Nanobody substitutions against ribosomal silencing factor RsfS

The target is ribosomal silencing factor RsfS, or possibly one domain of it, from an unclassified member of the Actinomycetota.

Target sequence: MPDPSASEHLARDIVALAAGKKAEGIVVLSMDEAVSYTDFFVVVSGANPRQTRSIADEIQRRLRPRHRPARVEGEREGEWILIDYVDVVVHIFTTAARDFYRLETLWGDVPRVDVSAGA

Starting nanobody, numbered sequentially along the chain: QVQLQESGGGLVQTGGSLRLSCKASGRTSNVYLVAWSRQAPGKQREFVASIILPFDYAYYSGSVKGRFTVSRDNAKETVYLQMNDLKPEDSAVYYCAAYAAYDEDDPDAELEYWGRGTQVTVSS

Backbone model:
């Protein structure tokens, strides 16, 4: 199989950073045949807005030397935070918000990337 | 309860442009995402573009990226699909759909609403 792309490496780095902040429900969606300019979505959950903001802050802080987001949304409220790294978009939900938005209806058929295998 | 009405379809030559509108009415406050889909005869309905309303953040299918732009006008409760550089393969009925967040004060409310569609035909 081909070597992982730069965008896949970025997605996996984000997964590791989110896991280090105890994010749950971590899923990586492969968008390359799909619905966006973006190669991957990284979807994670935190228990509450304090944790979702902590996850978002850690991702941004650790990536800042190499990667700057084109856009960040939702940090003030913390229920749904979006960080757009262009080739990878990070969605950070509280568990309650993830249930309310029912993401399975929007992205349910999009292939998942197995992130249990390390880089 | 949300009603959606698409408009702006029609006949256009290859390379031309159209702007579709999706006007929402009813209880729109819970709507967090509006999407455009299309269906050509004999084919499955396919995703075209969407906008996340709280963030004004748009997604596009690969087949339309760089050519189509989605936007909204909050005052008119309308989402637009600007379609440029149209190709014969873009010919289809275009539908808008609205997705609402769950509201426990109205647990029987529908969470997904669809318009009736508008025809787009691109001639060679």
């Amino acid at each position: 199989m081909p070597d992982p792309s730069a965008s896949e490496h970025l997605a996996r780095d984000i997964v590791a950073l989110a896991a280090g902040k105890k994010a749950e429900g971590i899923v990586v969606l492969s968008m390359d045949e799909a619905v966006s300019y973006t190669d991957f979505f990284v979807v994670v959950s935190g228990a509450n807005p304090r944790q979702t903001r902590s996850i978002a802050d850690e991702i941004q802080r650790r990536l800042r030397p190499r990667h700057r987001p084109a856009r960040v949304e939702g940090e003030r409220e913390g229920e749904w935070i979006l960080i757009d790294y262009v080739d990878v978009v990070v969605h950070i939900f509280t568990t309650a918000a993830r249930d309310f938005y029912r993401l399975e209806t929007l992205w349910g058929d999009v292939p998942r990337v197995d992130v249990s295998a390390g880089a | 309860q949300v009603q959606l009405q698409e408009s702006g379809g029609g006949l256009v030559q290859t390379g031309g442009s159209l702007r579709l509108s999706c006007k929402a009415s009813g209880r729109t406050s819970n709507v967090y995402l509006v999407a455009w889909s299309r269906q050509a005869p004999g084919k499955q309905r396919e995703f075209v573009a969407s906008i996340i309303l709280p963030f004004d953040y748009a997604y596009y299918s690969g087949s339309v990226k760089g050519r189509f732009t989605v936007s909204r006008d909050n005052a008119k409760e309308t989402v637009y699909l600007q379609m440029n550089d149209l190709k014969p393969e873009d010919s289809a009925v275009y539908y808008c759909a609205a997705y609402a967040a769950y509201d426990e004060d109205d647990p029987d409310a529908e969470l997904e609403y669809w318009g009736r569609g508008t025809q787009v035909t691109v001639s060679s």

Every structure and binding outcome here comes from computation, not experiment.

1. Tyr57Trp, when placed in CDR2 of the starting nanobody, our first template, unfavorably shifts predicted binding. The substitution trades a phenol for a larger indole. Neither design can be positioned reliably on the target, so contacts cannot explain the decline. The template is unchanged.

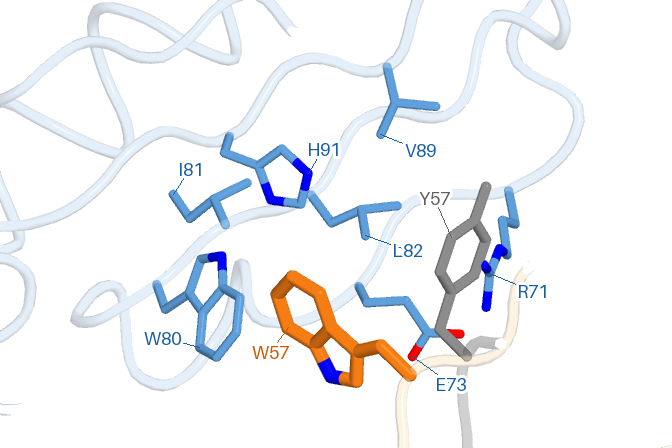
Tyr57Trp near target Arg71, Trp80, Leu82 and Val89, with the old side chain in gray, the new one in orange and target residues in blue. The close-ups each come from a single predicted structure, whose polar contacts are dashed; a bond that most other predictions lack is treated as absent in the text.

2. The Leu33Asn candidate, altered in CDR1, is compared with the template, and its computed binding is judged worse. A polar amide replaces a hydrocarbon side chain of similar size. The binding mode is uncertain both before and after, leaving no structural explanation. Leu33 stays.

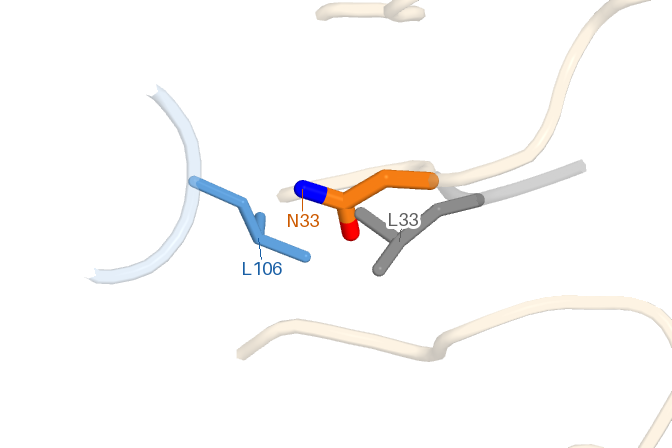
Leu33Asn beside target Leu106.

3. With Phe55Ser and Tyr57Trp together in CDR2, predicted binding strength seems lower than for the template. One aromatic ring is removed and another enlarged, and the complex remains ill defined. Tyr57Trp has already fared poorly alone, so the serine's own effect is unknown. Neither substitution is kept.

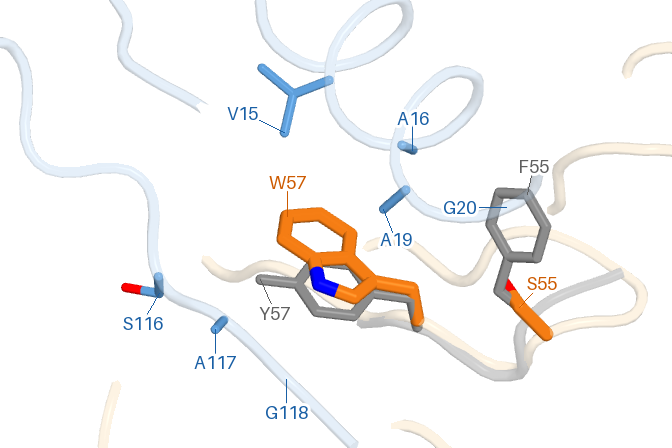
Phe55Ser and Tyr57Trp, with the old binder superimposed on the new pose, near target Val15, Ala16, Ala19 and Ser116.

4. Predicted affinity for the Phe55Ile candidate goes down. This CDR2 position stays hydrophobic but exchanges a flat ring for a branched chain. Shape may therefore matter, although neither model provides dependable contacts to test that idea. The starting sequence remains the template.

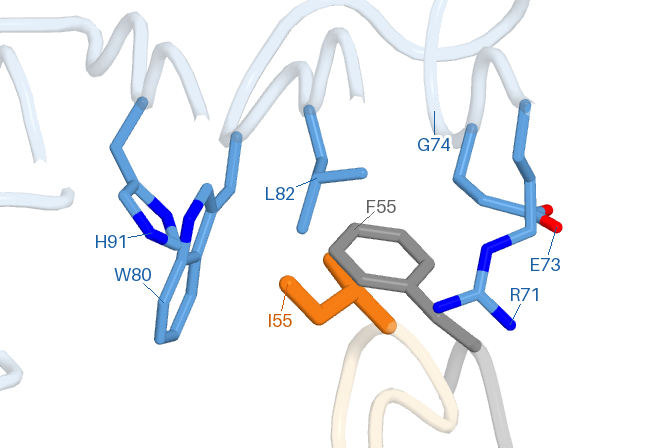
Phe55Ile near target Arg71, Glu73, Trp80 and Leu82.

5. Under Leu33Ala, predicted affinity goes up sharply. The design with leucine has no trustworthy placement, whereas this candidate docks in a defined way, with the methyl group of Ala33 against target Leu106. A plausible inference is that CDR1 has room here only for a small side chain, which would also account for the failure of asparagine to help. This candidate becomes the template.

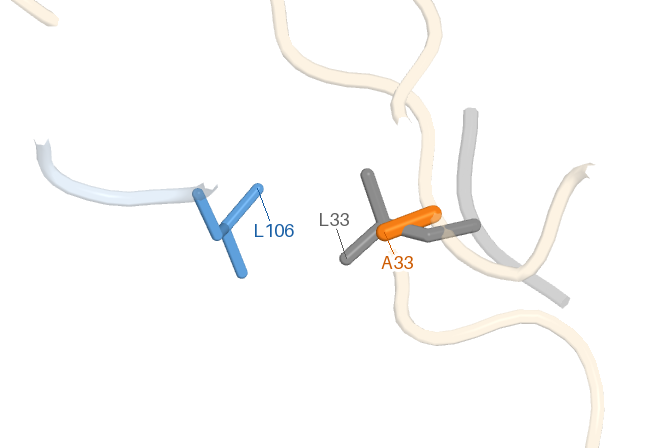
Leu33Ala beside target Leu106.

6. Ala101Trp, when placed in CDR3 of the new template, shifts predicted binding very unfavorably. The binder's Ala101 nestles against the target's helical residues Phe100 and Tyr101, but with tryptophan the complex loses its defined arrangement. Although an indole might seem a natural partner for aromatic rings, there is probably no space for it. Alanine is retained.

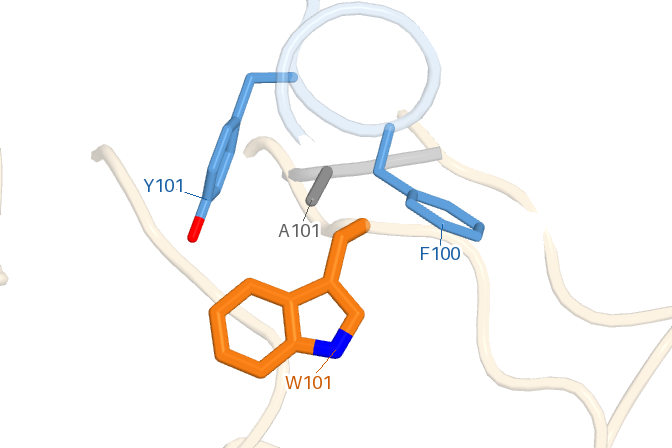
Binder substitution Ala101Trp beside target Phe100 and Tyr101.

7. The Tyr32Val candidate is compared with the template, and its computed binding is judged far worse. In CDR1, Tyr32 lies against target Trp80 and Tyr101, linking a strand to a helix. With valine, no reliable binding mode emerges. A short, branched side chain presumably cannot span these aromatic partners, and the template keeps its tyrosine.

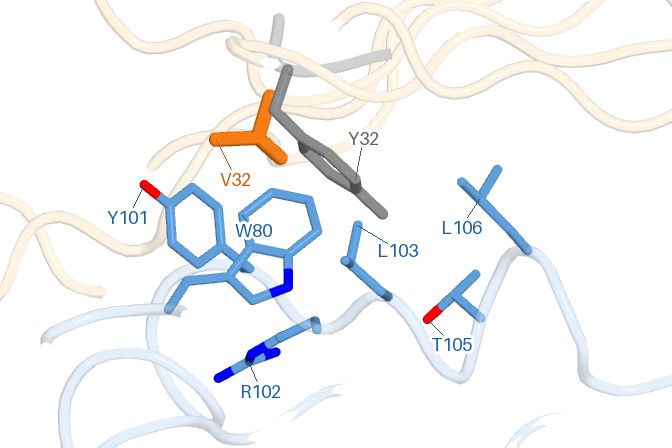
Tyr32Val near target Trp80, Tyr101, Leu103 and Leu106.

8. Predicted binding strength for the Phe55Tyr candidate seems much lower than for the template. Phe55 rests against target Glu73, Gly74, Trp80 and Leu82, while its backbone hydrogen-bonds to target Arg71. Adding just a hydroxyl leaves the docking uncertain. The site may be too snug for the longer side chain, or may bury the hydroxyl without a partner. Phe55 stays.

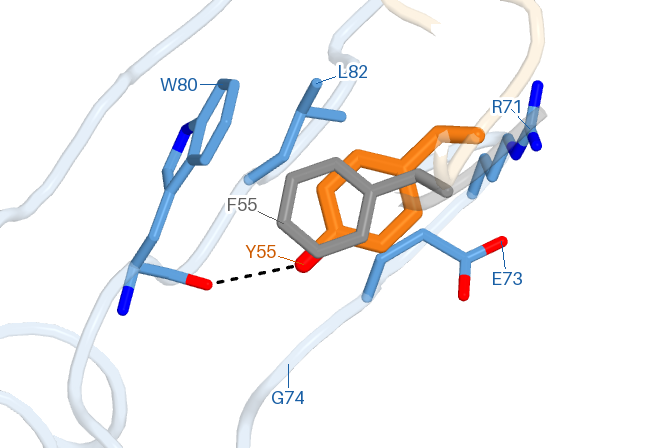
Phe55Tyr among target Arg71, Glu73, Gly74, Trp80 and Leu82.

9. Predicted affinity for the Leu111Pro candidate goes up substantially. Leu111 in CDR3 has no persistent contact with the target, whereas Pro111 meets target Arg102 and Thr105, and the nanobody shifts its position. Binder Tyr32 now reaches target Leu106, binder Tyr59 hydrogen-bonds to target Trp107, and the backbone of binder Ala100 hydrogen-bonds to target Arg102. Binder Tyr57, meanwhile, loses touch with target Asp84.

Proline restricts backbone rotation, so it may hold CDR3 in a shape that seats the whole interface better. This candidate becomes the template, carrying both Ala33 and Pro111.

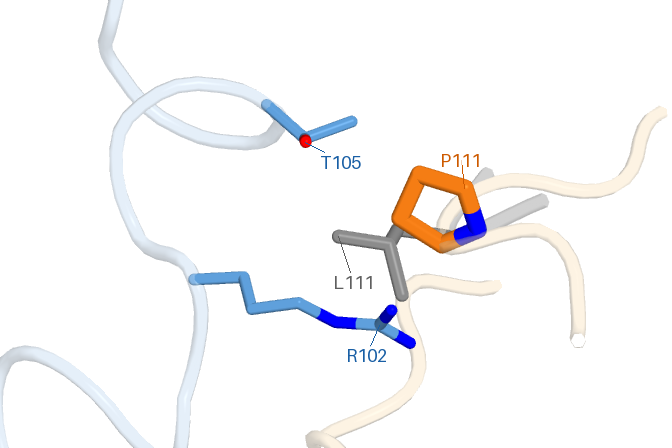
Leu111Pro beside target Arg102 and Thr105.

10. Under Ala33Asp in CDR1 and Phe55Ala in CDR2, predicted affinity falls steeply. In the template, Ala33 touches target Leu106, and Phe55 covers target Glu73, Trp80 and Leu82. The candidate has no dependable placement. A carboxylate beside a leucine and the removal of a well-fitted ring could each be costly, but their effects cannot be separated. Both are discarded.

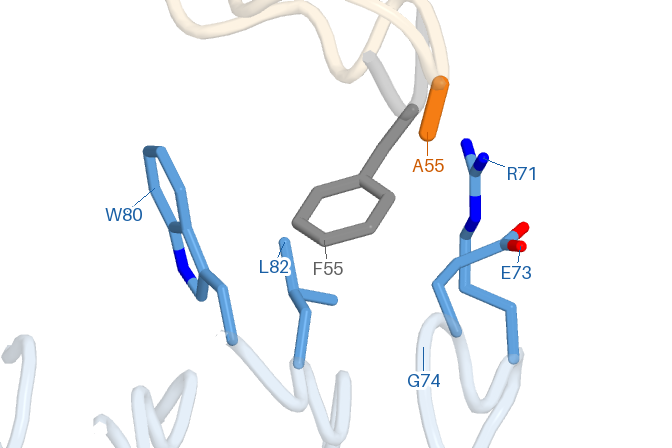
Phe55Ala, with the variant superimposed on the earlier design's pose, near target Arg71, Glu73, Trp80 and Leu82.

11. Tyr32Thr, when placed in the template, shifts predicted binding very unfavorably. Tyr32 now touches target Trp80, Tyr101, Leu103 and Leu106 and hydrogen-bonds to the backbone of target Tyr101. Threonine keeps only the side-by-side contact with Tyr101, and the hydrogen bond disappears. Elsewhere, binder Ala101 parts from target Tyr101, while binder Phe55 meets target Gly74 and binder Tyr102 meets target Arg102.

These gains evidently do not compensate. Together with valine, threonine suggests that position 32 needs the reach and breadth of a ring, and that a hydroxyl on a short side chain is insufficient. Tyr32 is retained.

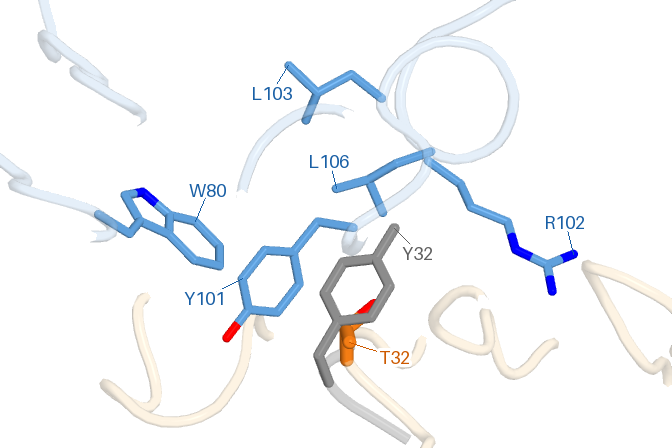
Tyr32Thr near target Trp80, Tyr101, Leu103 and Leu106.

12. The Phe55His candidate is compared with the template, and its computed binding is judged far worse. Histidine offers a smaller, more polar ring to the patch formed by target Glu73, Trp80 and Leu82, and the complex is no longer modelled with confidence. Considered alongside isoleucine and tyrosine, it suggests that this site selects for both the shape and the nonpolar character of a phenyl ring. The template is unchanged.

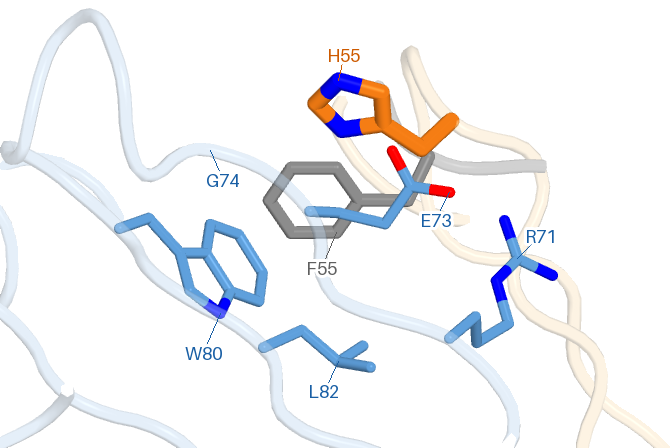
Phe55His, with the variant superimposed on the earlier design's pose, near target Arg71, Glu73, Trp80 and Leu82.

13. Predicted binding strength for the Tyr99Phe candidate seems about level with the template. Either ring at this CDR3 position lies against target Thr105 and Leu106. The hydroxyl thus appears dispensable here, in contrast to the marked sensitivity to a hydroxyl at position 55. With no clear gain, Tyr99 stays.

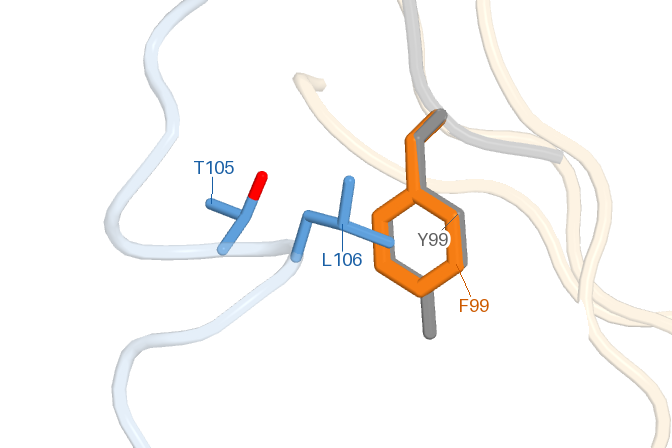
Tyr99Phe beside target Thr105 and Leu106.

14. Predicted affinity for the Ala101Gln candidate goes down sharply. Binder Ala101 fits against target Phe100 and Tyr101, and its backbone hydrogen-bonds to target Arg102. With glutamine, a defined complex is lost. Since a flexible amide and a bulky indole both fare badly, size is the likelier obstacle: the CDR3 backbone seems to run too close to the target for either. Alanine remains.

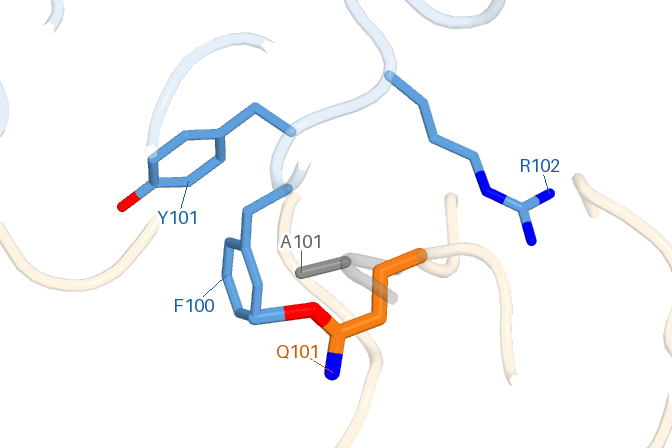
Binder substitution Ala101Gln near target Phe100, Tyr101 and Arg102.

15. Under Asp56Asn in CDR2 and Tyr102Phe in CDR3, predicted affinity goes up. Residue 56 only grazes target Arg71, whether charged or neutral. Binder residue 102, with or without its hydroxyl, lies against target Phe100 and shares a backbone-to-backbone hydrogen bond with it. These unchanged contacts do not explain the gain, and neither substitution can be credited alone. Both are carried forward.

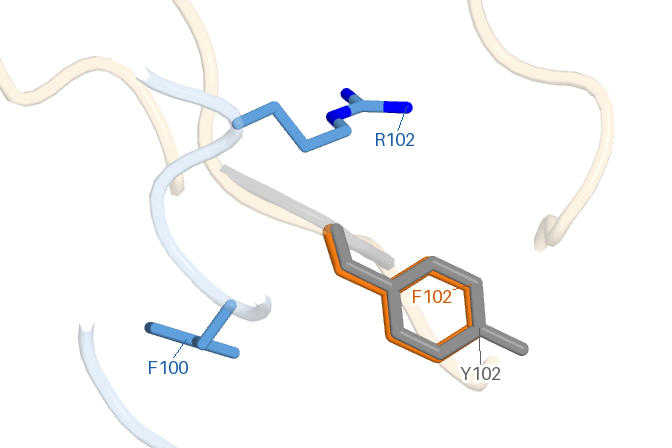
Binder substitution Tyr102Phe beside target Phe100 and Arg102.

The best design overall combines Leu33Ala, Asp56Asn, Tyr102Phe and Leu111Pro. It has a confidently modelled interface and is predicted to bind far better than the starting nanobody.

Final sequence: QVQLQESGGGLVQTGGSLRLSCKASGRTSNVYAVAWSRQAPGKQREFVASIILPFNYAYYSGSVKGRFTVSRDNAKETVYLQMNDLKPEDSAVYYCAAYAAFDEDDPDAEPEYWGRGTQVTVSS

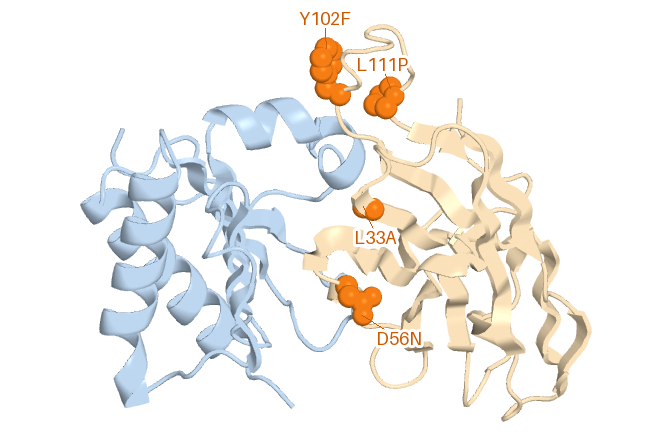
The final complex, with the target in pale blue, the binder in pale orange and side chains that differ from the start as orange spheres.

Against this target, the predictions favor a binder that sets aromatic rings on the strands around target Trp80 and Leu82 while closely following the largely helical stretch from target Phe100 to Trp107. Binder Tyr32 bridges these surfaces, and Phe55 covers the strand patch. Around them, binder Ile52 meets target Trp80, Tyr57 meets target Arg71, Leu82 and Val89, and Tyr59 touches target Met31 and Phe41 and hydrogen-bonds to Trp107. At the edge, framework Lys65 forms a salt bridge with target Asp39, and the backbone of Gly62 hydrogen-bonds to target Asp32. These supporting contacts are largely untested by substitution.

Along the helical stretch, the predictions favor alanine at binder positions 33 and 101, and CDR3 backbone hydrogen bonds to target Phe100 and Arg102. They favor proline at binder position 111, against target Arg102 and Thr105, and accept either tyrosine or phenylalanine at 99. Asn56 and Phe102 are supported only as a pair. The changes they disfavor are larger side chains at 33 and 101, short ones at 32, and any tested departure from phenylalanine at 55, even the addition of a hydroxyl.